# A helical minibinder against thiamine-phosphate synthase

A phenylalanine stands out on one helix of thiamine-phosphate synthase, an enzyme of vitamin B1 biosynthesis. Around it lies a mixed surface of nonpolar, acidic and basic side chains, and this is the site for a 74-residue minibinder.

Target sequence: MQYDLYVVTDEGLSRGLTHPELARRAIAGSADVIQLRDKKCDCDYLLRCAMEMREDCNKAGVTFIVNDRLDVALQSQADGVHIGQSDMPLKFARRVAPKGFIIGVSAGTVEEALRAEHDGADYIGFGPVFPTGSKADAGPVCGLDLLREVRRRVSIPVVAIGGINAANAPEVLAAGADGLAVISAVVSQEDVTAAARNLKAIISQYRLSGRQ

Starting binder: MSKKEKKKLRKESKKFVDMLDEMIEEVEEEIKEAKDAGDDSEEAEEYKEFLYLILHILDMIKLIFKLEVHEALK

Computed backbone of the complex, before any changes:
Amino acid sequence: MQYDLYVVTDEGLSRGLTHPELARRAIAGSADVIQLRDKKCDCDYLLRCAMEMREDCNKAGVTFIVNDRLDVALQSQADGVHIGQSDMPLKFARRVAPKGFIIGVSAGTVEEALRAEHDGADYIGFGPVFPTGSKADAGPVCGLDLLREVRRRVSIPVVAIGGINAANAPEVLAAGADGLAVISAVVSQEDVTAAARNLKAIISQYRLSGRQ
Amino acid sequence: MSKKEKKKLRKESKKFVDMLDEMIEEVEEEIKEAKDAGDDSEEAEEYKEFLYLILHILDMIKLIFKLEVHEALK
């Protein structure tokens, strides 16, 4: 399971692209994981997007994750679901999901990361690592030192998220992140494919230098 | 499907979805109350898991129904 470039779709942050259009462009840019994230649309629209994106991801060998909605993830046959601290319990999601289903969990503290690992999460989405503008209500900035601590304390993959872009990606990788999750650094760009490709190149160069 | 038949399907499907939404809201309220009670007993945890199962089933019924109506109205 490769988490190097993890692109989260967002229609509102895009330049008029739908979730499936964003996914196709990010895939063309060598994204390793696509997450469908939309907290505002109707559930039937979300499911239709998920079904189309799952097809595109599957053909390309890209992992497809649905945010929050276990029902949509299962019905679309996504590879997994990503859940937050206030969503359904991880143990419930694991009980309902088929074997091999990927469950990622958001964490903003070492304690939350350790608990998620103990409860059987497949990966941690850790952040926000850097400030993310008006989304400050999403939780306090964790920073690179806390990311290093989490990387030392857990054995499962740690995917860093929050304010990550081409300029700061090397620092996040140096802190031990197993993958970089991005939204606006890719989906808000005029050329989504080129933005994804650039970030993937940065990650690949870092890995080849022997740093991780 | 005729224009008249499509209009009837839209009306009847909305009634069903509204009923599902009311049931979903009731289960969500029950989950919130169970969480707020702060009871960590095995029985309380099993009850919460049961509520999440009910919610999941209702969500799935709603998704499948809305998808089928969407396809029929194409």
């Amino acid at each position: 399971m490769q988490y190097d470039l993890y692109v989260v779709t967002d229609e509102g942050l895009s330049r008029g692209l739908t979730h499936p259009e964003l996914a196709r462009r990010a895939i063309a840019g060598s994204a390793d994981v696509i997450q469908l994230r939309d907290k505002k649309c109707d559930c039937d629209y979300l499911l239709r997007c998920a079904m189309e994106m799952r097809e595109d991801c599957n053909k390309a060998g890209v992992t497809f994750i649905v945010n929050d909605r276990l029902d949509v993830a299962l019905q679309s046959q996504a590879d997994g679901v990503h859940i937050g601290q206030s969503d359904m319990p991880l143990k419930f999601a694991r009980r309902v999901a088929p074997k091999g289903f990927i469950i990622g969990v958001s964490a903003g503290t070492v304690e939350e990361a350790l608990r998620a690992e103990h409860d059987g999460a497949d990966y941690i989405g850790f952040g926000p690592v850097f400030p993310t503008g008006s989304k400050a209500d999403a939780g306090p900035v964790c920073g690179l030192d806390l990311l290093r601590e989490v990387r030392r304390r857990v054995s499962i993959p740690v995917v860093a998220i929050g304010g990550i872009n081409a300029a700061n990606a090397p620092e996040v990788l140096a802190a031990g992140a197993d993958g970089l999750a991005v939204i606006s650094a890719v989906v808000s760009q005029e050329d989504v494919t080129a933005a994804a490709r650039n970030l993937k190149a940065i990650i690949s160069q870092y890995r080849l230098s022997g740093r991780q | 499907m005729s224009k008249k038949e499509k209009k009837k399907l839209r009306k009847e499907s909305k009634k069903f979805v509204d009923m599902l939404d009311e049931m979903i809201e009731e289960v969500e309220e029950e989950i919130k109350e169970a969480k707020d009670a702060g009871d960590d007993s095995e029985e309380a945890e099993e009850y919460k898991e049961f509520l999440y199962l009910i919610l999941h089933i209702l969500d799935m019924i709603k998704l499948i129904f809305k998808l089928e109506v969407h396809e029929a109205l194409k």

All structures and binding changes here come from computer prediction, and none was measured in the lab.

The binder lays its second helix across the site. At one end, its E49, Y52 and L53 meet the region around target F92 and R95. The middle passes over target D71, and the far end reaches target C43, D44, L47 and R48. Each round makes one or more substitutions in the current lead, the best design so far, and is judged against it.

## From target R48 to D71

What happens with L67Y, which replaces a binder leucine resting against target L47? The substitution is predicted to boost binding, and the variant becomes the current lead. Y67 keeps the contact with L47 and extends to target R48 and M51. Elsewhere, binder K66 gains a salt bridge to target D42, and binder H70 a hydrogen bond to R48. The larger ring probably covers nonpolar surface that leucine cannot reach, including the hydrocarbon stem of the arginine.

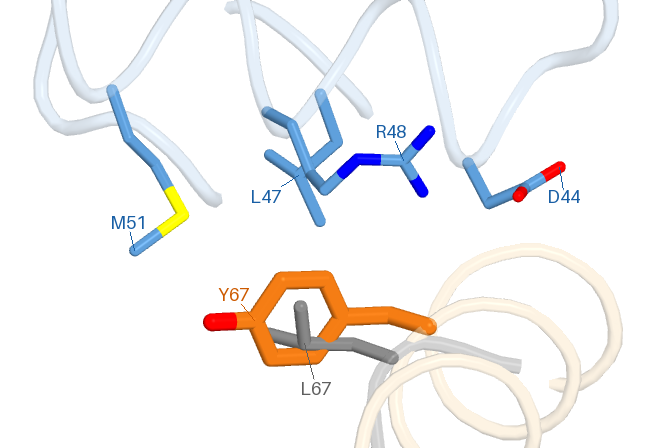
L67Y is shown with target D44, L47, R48 and M51, with the old side chain gray, the new one orange and target residues blue. Each close-up shows one of several predicted models, with close polar atoms joined by dashes; the text counts only contacts that most of the models share.

Binder H70 now lies against target R48 and hydrogen-bonds to it, so how does H70W fare? It ranks lower and is dropped. The tryptophan finds no lasting contact with the target, although binder K35 gains a hydrogen bond to the backbone of target S86. Histidine is compact and has a ring nitrogen that can accept a hydrogen bond. Tryptophan lacks that acceptor and may be too bulky for the same spot.

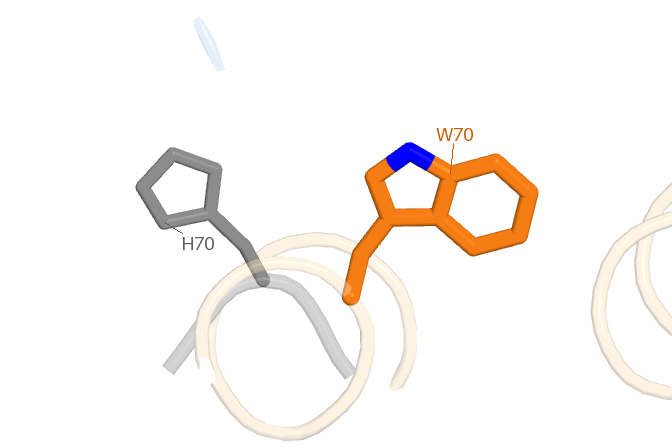
H70W is shown with the old binder laid onto the new pose, and no target residue is near enough to draw.

What does M60T do to the binder, where the methionine presses on target D71? Predicted affinity increases, and T60 joins Y67 in the current lead. The threonine only grazes target D71 and Q75, and the salt bridge from binder K66 to target D42 disappears, so the contacts do not explain the gain. Possibly a short, polar side chain suits these polar neighbors better than a long, greasy one.

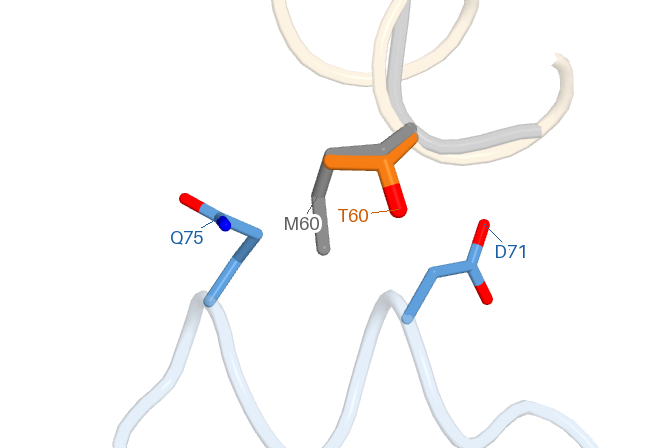
M60T is shown with target D71 and Q75.

## Along the second helix and across to the first

How does the binder respond to Y52L/L53E/E71Q? Its Y52 lies against target M88, P89 and F92, its L53 also meets F92, and its E71 just brushes target R48. Predicted affinity decreases sharply, and the variant is discarded. No reliable pose emerges, so new contacts cannot be read. Removing an aromatic ring and placing a charge beside F92 could each spoil the nonpolar packing, but this round cannot separate the substitutions.

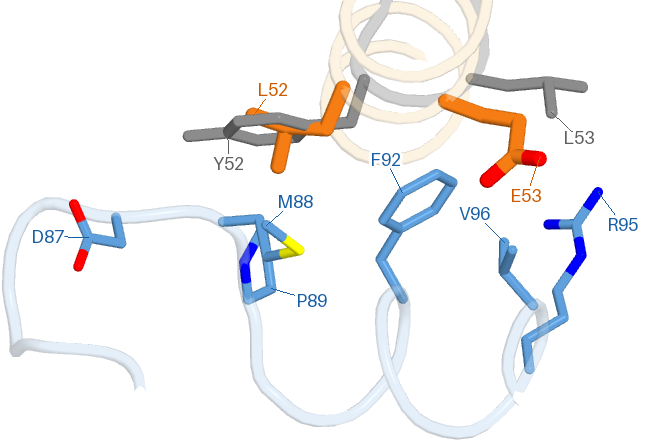
Y52L/L53E is shown on the earlier design's pose, with target D87, M88, P89, F92, R95 and V96.

What about H70W now that T60 is in place, with the binder's histidine still resting on target R48? Once again the variant is inferior by the score, and H70 stays. W70 leaves R48 and makes only glancing contact with target D44, while binder E49 picks up a salt bridge to target K91. The same result in two backgrounds suggests that histidine's fit against R48 is worth more than extra ring area.

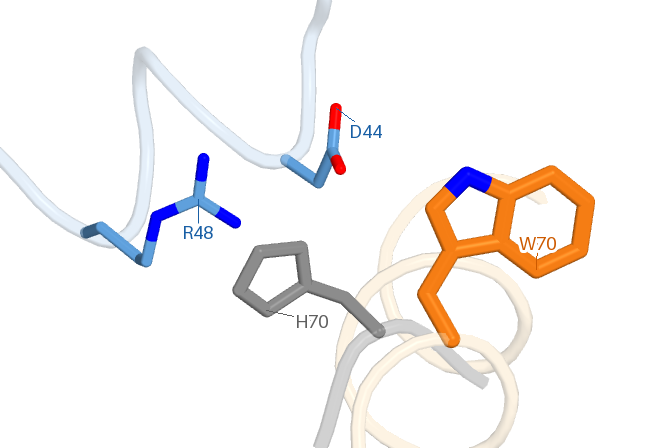
H70W is shown with target D44 and R48.

Binder I61 has no regular partner on the target, so what follows from I61E? Predicted binding is essentially unchanged, and the current lead stands. The glutamate makes no steady contact either. Although it sits next to T60 in sequence, each step along a helix turns a side chain by about a hundred degrees, which probably directs this one away from the target.

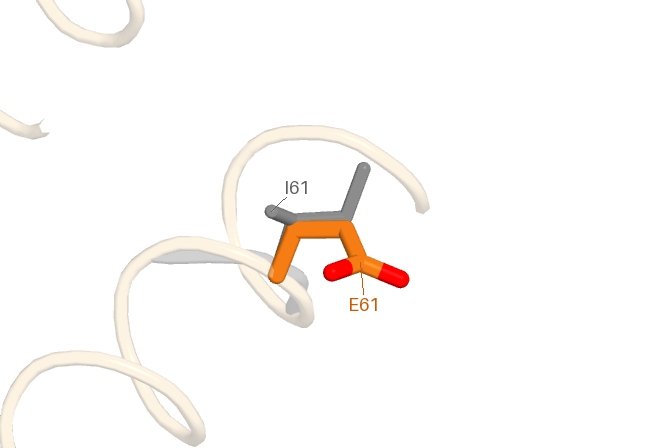
I61E is shown, with no target residue close enough to appear.

What is the effect of K66S, given that binder K66 lies against target C43 and D44 and forms a salt bridge with D44? The variant ranks about level with the current lead and is not adopted. Serine only skims those residues, and the salt bridge is gone. An exposed ion pair often contributes little, because water solvates the separated charges well, and that may be the case here.

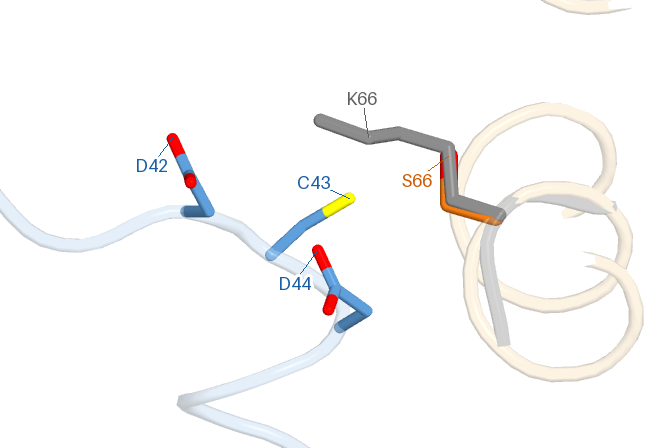
K66S is shown with target D42, C43 and D44.

How does D59Y/K66E/E71Q compare? Binder D59 sits close to the like charge of target D71, K66 meets target C43 and D44, and binder E71 lightly touches target R48. The combination is predicted to diminish binding greatly and is set aside. Y59 makes faint contact with target R69 and D71, E66 with C43 and D44, and Q71 with R48, while binder H70 settles against D44.

Since serine is tolerated at position 66, losing the lysine is unlikely to be the whole explanation. A glutamate there may be repelled by target D42 and D44, though the other substitutions could share the blame.

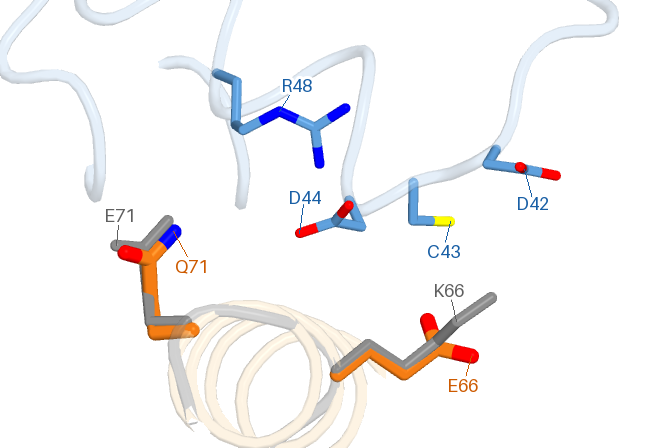
The K66E/E71Q part of the variant is shown with target D42, C43, D44 and R48.

Over on the binder's first helix, K35 just reaches target S86, so what comes of K35E? The variant ranks far lower and is not kept. The prediction no longer places the binder with confidence, an effect that so light a contact does not explain. One possibility is that the reversed charge is unwelcome near target D87, the next residue in that loop. Another is that it disturbs the binder's own fold.

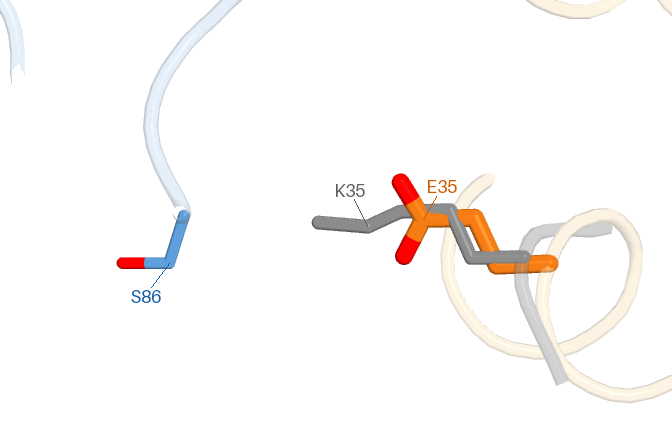
K35E is shown on the earlier design's pose, with target S86.

## Around target D71 and C43

What results from H56L/I57E/D59K? Binder H56 nestles among target L70, D71, F92 and V96, I57 has no steady target contact, and D59 still faces the negative charge of D71. This variant is superior by the score, and all three substitutions pass into the current lead. L56 keeps the histidine's partners, E57 stays clear of the target, and K59 rests against D71. Binder T60 also comes to lie against target Q75.

Leucine plausibly suits the mostly nonpolar surroundings of position 56, and lysine at 59 replaces a likely repulsion with a complementary charge, although no salt bridge is seen. Because the substitutions arrive together, none can be credited alone.

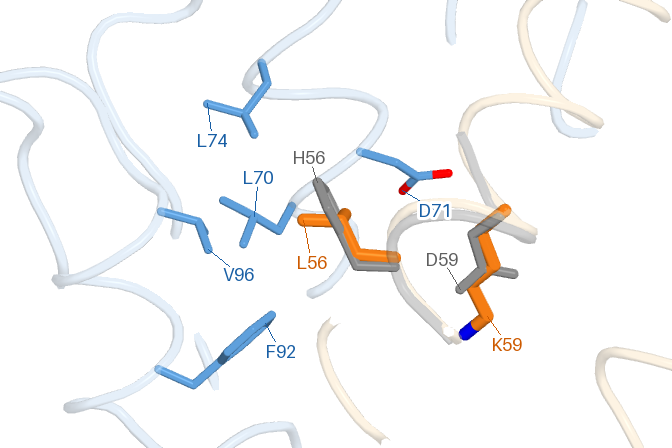
The H56L/D59K part of the variant is shown with target L70, D71, L74, F92 and V96.

Binder K3 and E42 have no lasting target contacts, while K66 meets target C43 and pairs with D44, so where does K3E/E42D/K66S land? Predicted affinity holds about steady, and the current lead is retained. Binder E3 and D42 remain out of contact, S66 lightly touches C43 and D44, and binder H70 gains contact with D44. This agrees with K66S alone in suggesting that the salt bridge is dispensable.

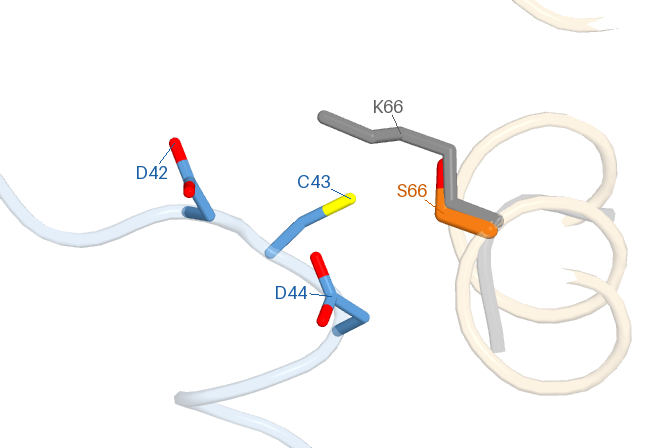
The K66S part of the variant is shown with target D42, C43 and D44.

What does K62Y bring, at a position where the binder's lysine leans on target C43? Predicted affinity decreases, so K62 stays. The tyrosine also meets C43 but finds no new partner, and binder K66 loses its packing against target D44. The rigid ring may unsettle this part of the interface, and it removes a positive charge from a generally acidic neighborhood.

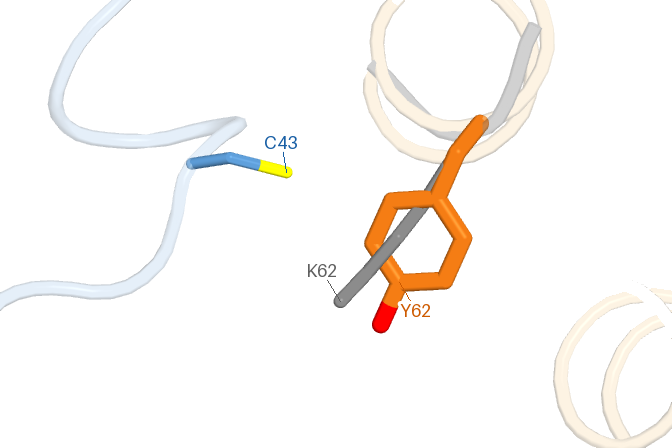
K62Y is shown with target C43.

How does the binder fare with L53M/K62R/K66N, when its L53 contacts target F92, K62 contacts C43, and K66 contacts C43 and D44? The set is predicted to diminish binding and is not carried forward. M53 keeps F92 and adds target V96, but R62 loses steady contact and N66 only brushes D44. Arginine keeps the charge at 62, so charge alone does not secure the contact with C43. The looser hold on this end of the site may outweigh the methionine's added reach, though no substitution is isolated.

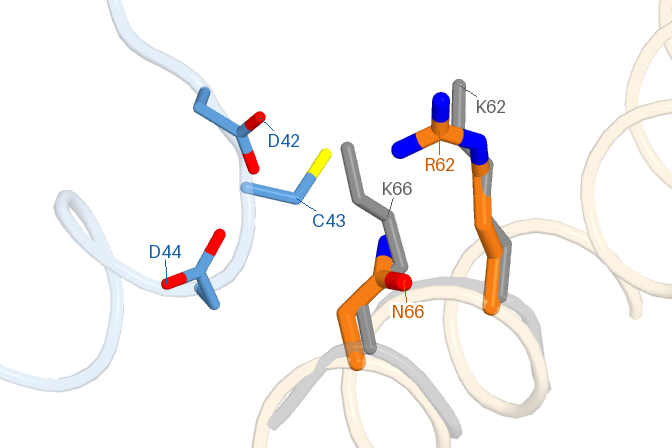
The K62R/K66N part of the variant is shown with target D42, C43 and D44.

## The stretch facing target F92

Binder I54 makes no regular contact with the target, so what does I54K do? The variant is neither superior nor inferior by the score, and the current lead remains. The lysine does not engage the target either. As at position 61, a charge seems to be tolerated where the side chain stays out of the interface.

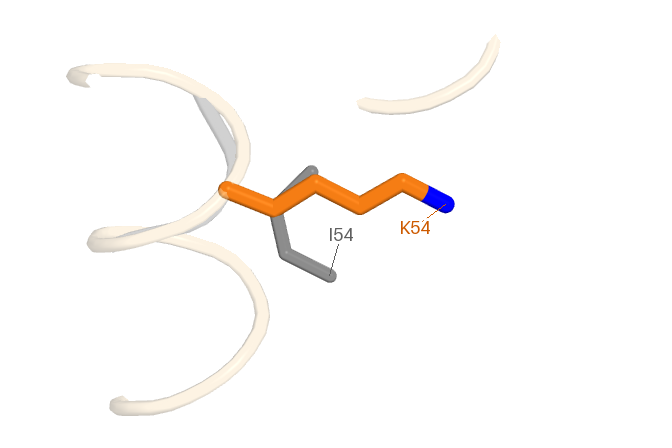
I54K is shown, with no target residue within drawing range.

What happens with Y52R, which exchanges the binder ring lying on target M88, P89 and F92 for a long, charged side chain? Predicted affinity decreases steeply, and Y52 is kept. The variant has no dependable pose from which to read contacts. Methionine, proline and phenylalanine offer a nonpolar surface that suits a broad aromatic ring. Arginine probably covers it poorly, and it brings a positive charge toward target K91 and R95.

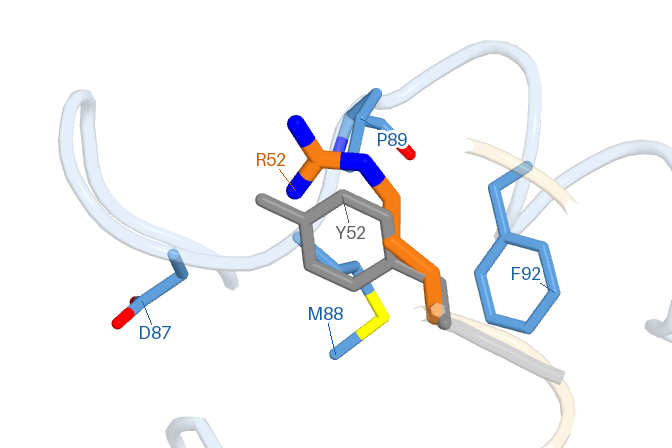
Y52R is shown on the earlier design's pose, with target D87, M88, P89 and F92.

Binder E49 forms a salt bridge with target R95, while E12 and E57 have no steady target contact, so how does E12D/E49F/E57I compare? It ranks much the same as the current lead and does not replace it. F49 lies against target F92, R95 and V96, while binder D12 and I57 stay out of contact. Binder E45 and E46 form salt bridges with target K91 and R95 respectively, and binder K48 meets F92. Meanwhile, binder L53 and L56 both lose F92. The interface appears to trade one set of contacts for another, with no net gain.

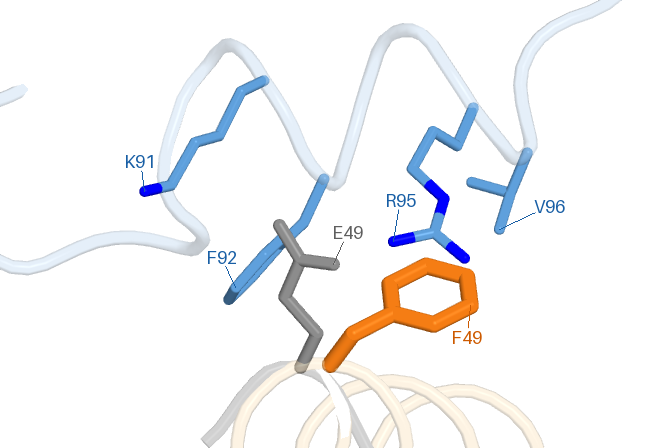
The E49F part of the variant is shown with target K91, F92, R95 and V96.

What follows from Y52N, which puts a small, neutral amide in place of the binder tyrosine on target M88, P89 and F92? The substitution is predicted to diminish binding severely and is rejected. Here too the binder's placement is uncertain. Asparagine carries no charge, so repulsion cannot explain every loss at this position. The common feature of arginine, asparagine and the earlier leucine is the missing aromatic ring, although leucine was only tested alongside other substitutions.

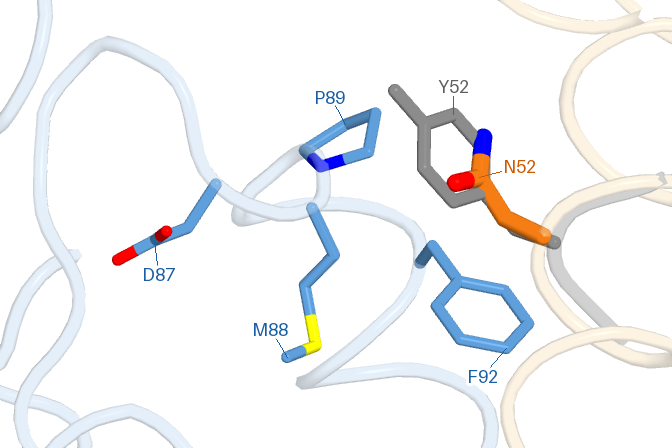
Y52N is shown on the earlier design's pose, with target D87, M88, P89 and F92.

## What this target wants from a binder

The best design overall carries H56L/I57E/D59K/M60T/L67Y. It ranks far higher than the starting binder, and its interface is predicted with confidence.

Final binder: MSKKEKKKLRKESKKFVDMLDEMIEEVEEEIKEAKDAGDDSEEAEEYKEFLYLILLELKTIKLIFKYEVHEALK

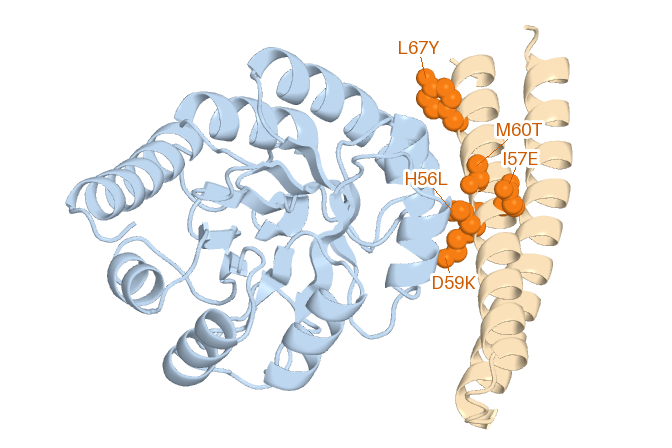
The final complex is shown with the target pale blue, the binder pale orange and the side chains that differ from the start as orange spheres.

The predictions favor a helix with an aromatic residue near each end of its contact face. Binder Y52 covers target M88, P89 and F92, and every variant lacking it ranks far lower. Binder Y67 spans target L47, R48 and M51, where it is preferred to leucine. Between them, binder L53 and L56 meet target F92, and L63 lies against target C43, L47, D71, V72 and Q75. Position 63 is never varied, so its importance is inferred from contacts alone.

Near target D71 and Q75, the predictions favor a small, polar threonine over methionine at binder position 60. They also favor leucine at 56 and lysine at 59, with support only as a group that includes E57. At the far end, they prefer lysine at 62 against target C43 and histidine at 70 against target R48.

There is room for variation at binder positions 54 and 61, which accept charges, and at 66, which accepts serine. The salt bridge from binder E49 to target R95 also appears replaceable. The changes to avoid are losing the ring at 52, placing tyrosine at 62 or tryptophan at 70, and reversing the charge of K35. With less certainty, the predictions also argue against acidic side chains facing target D44 and D71.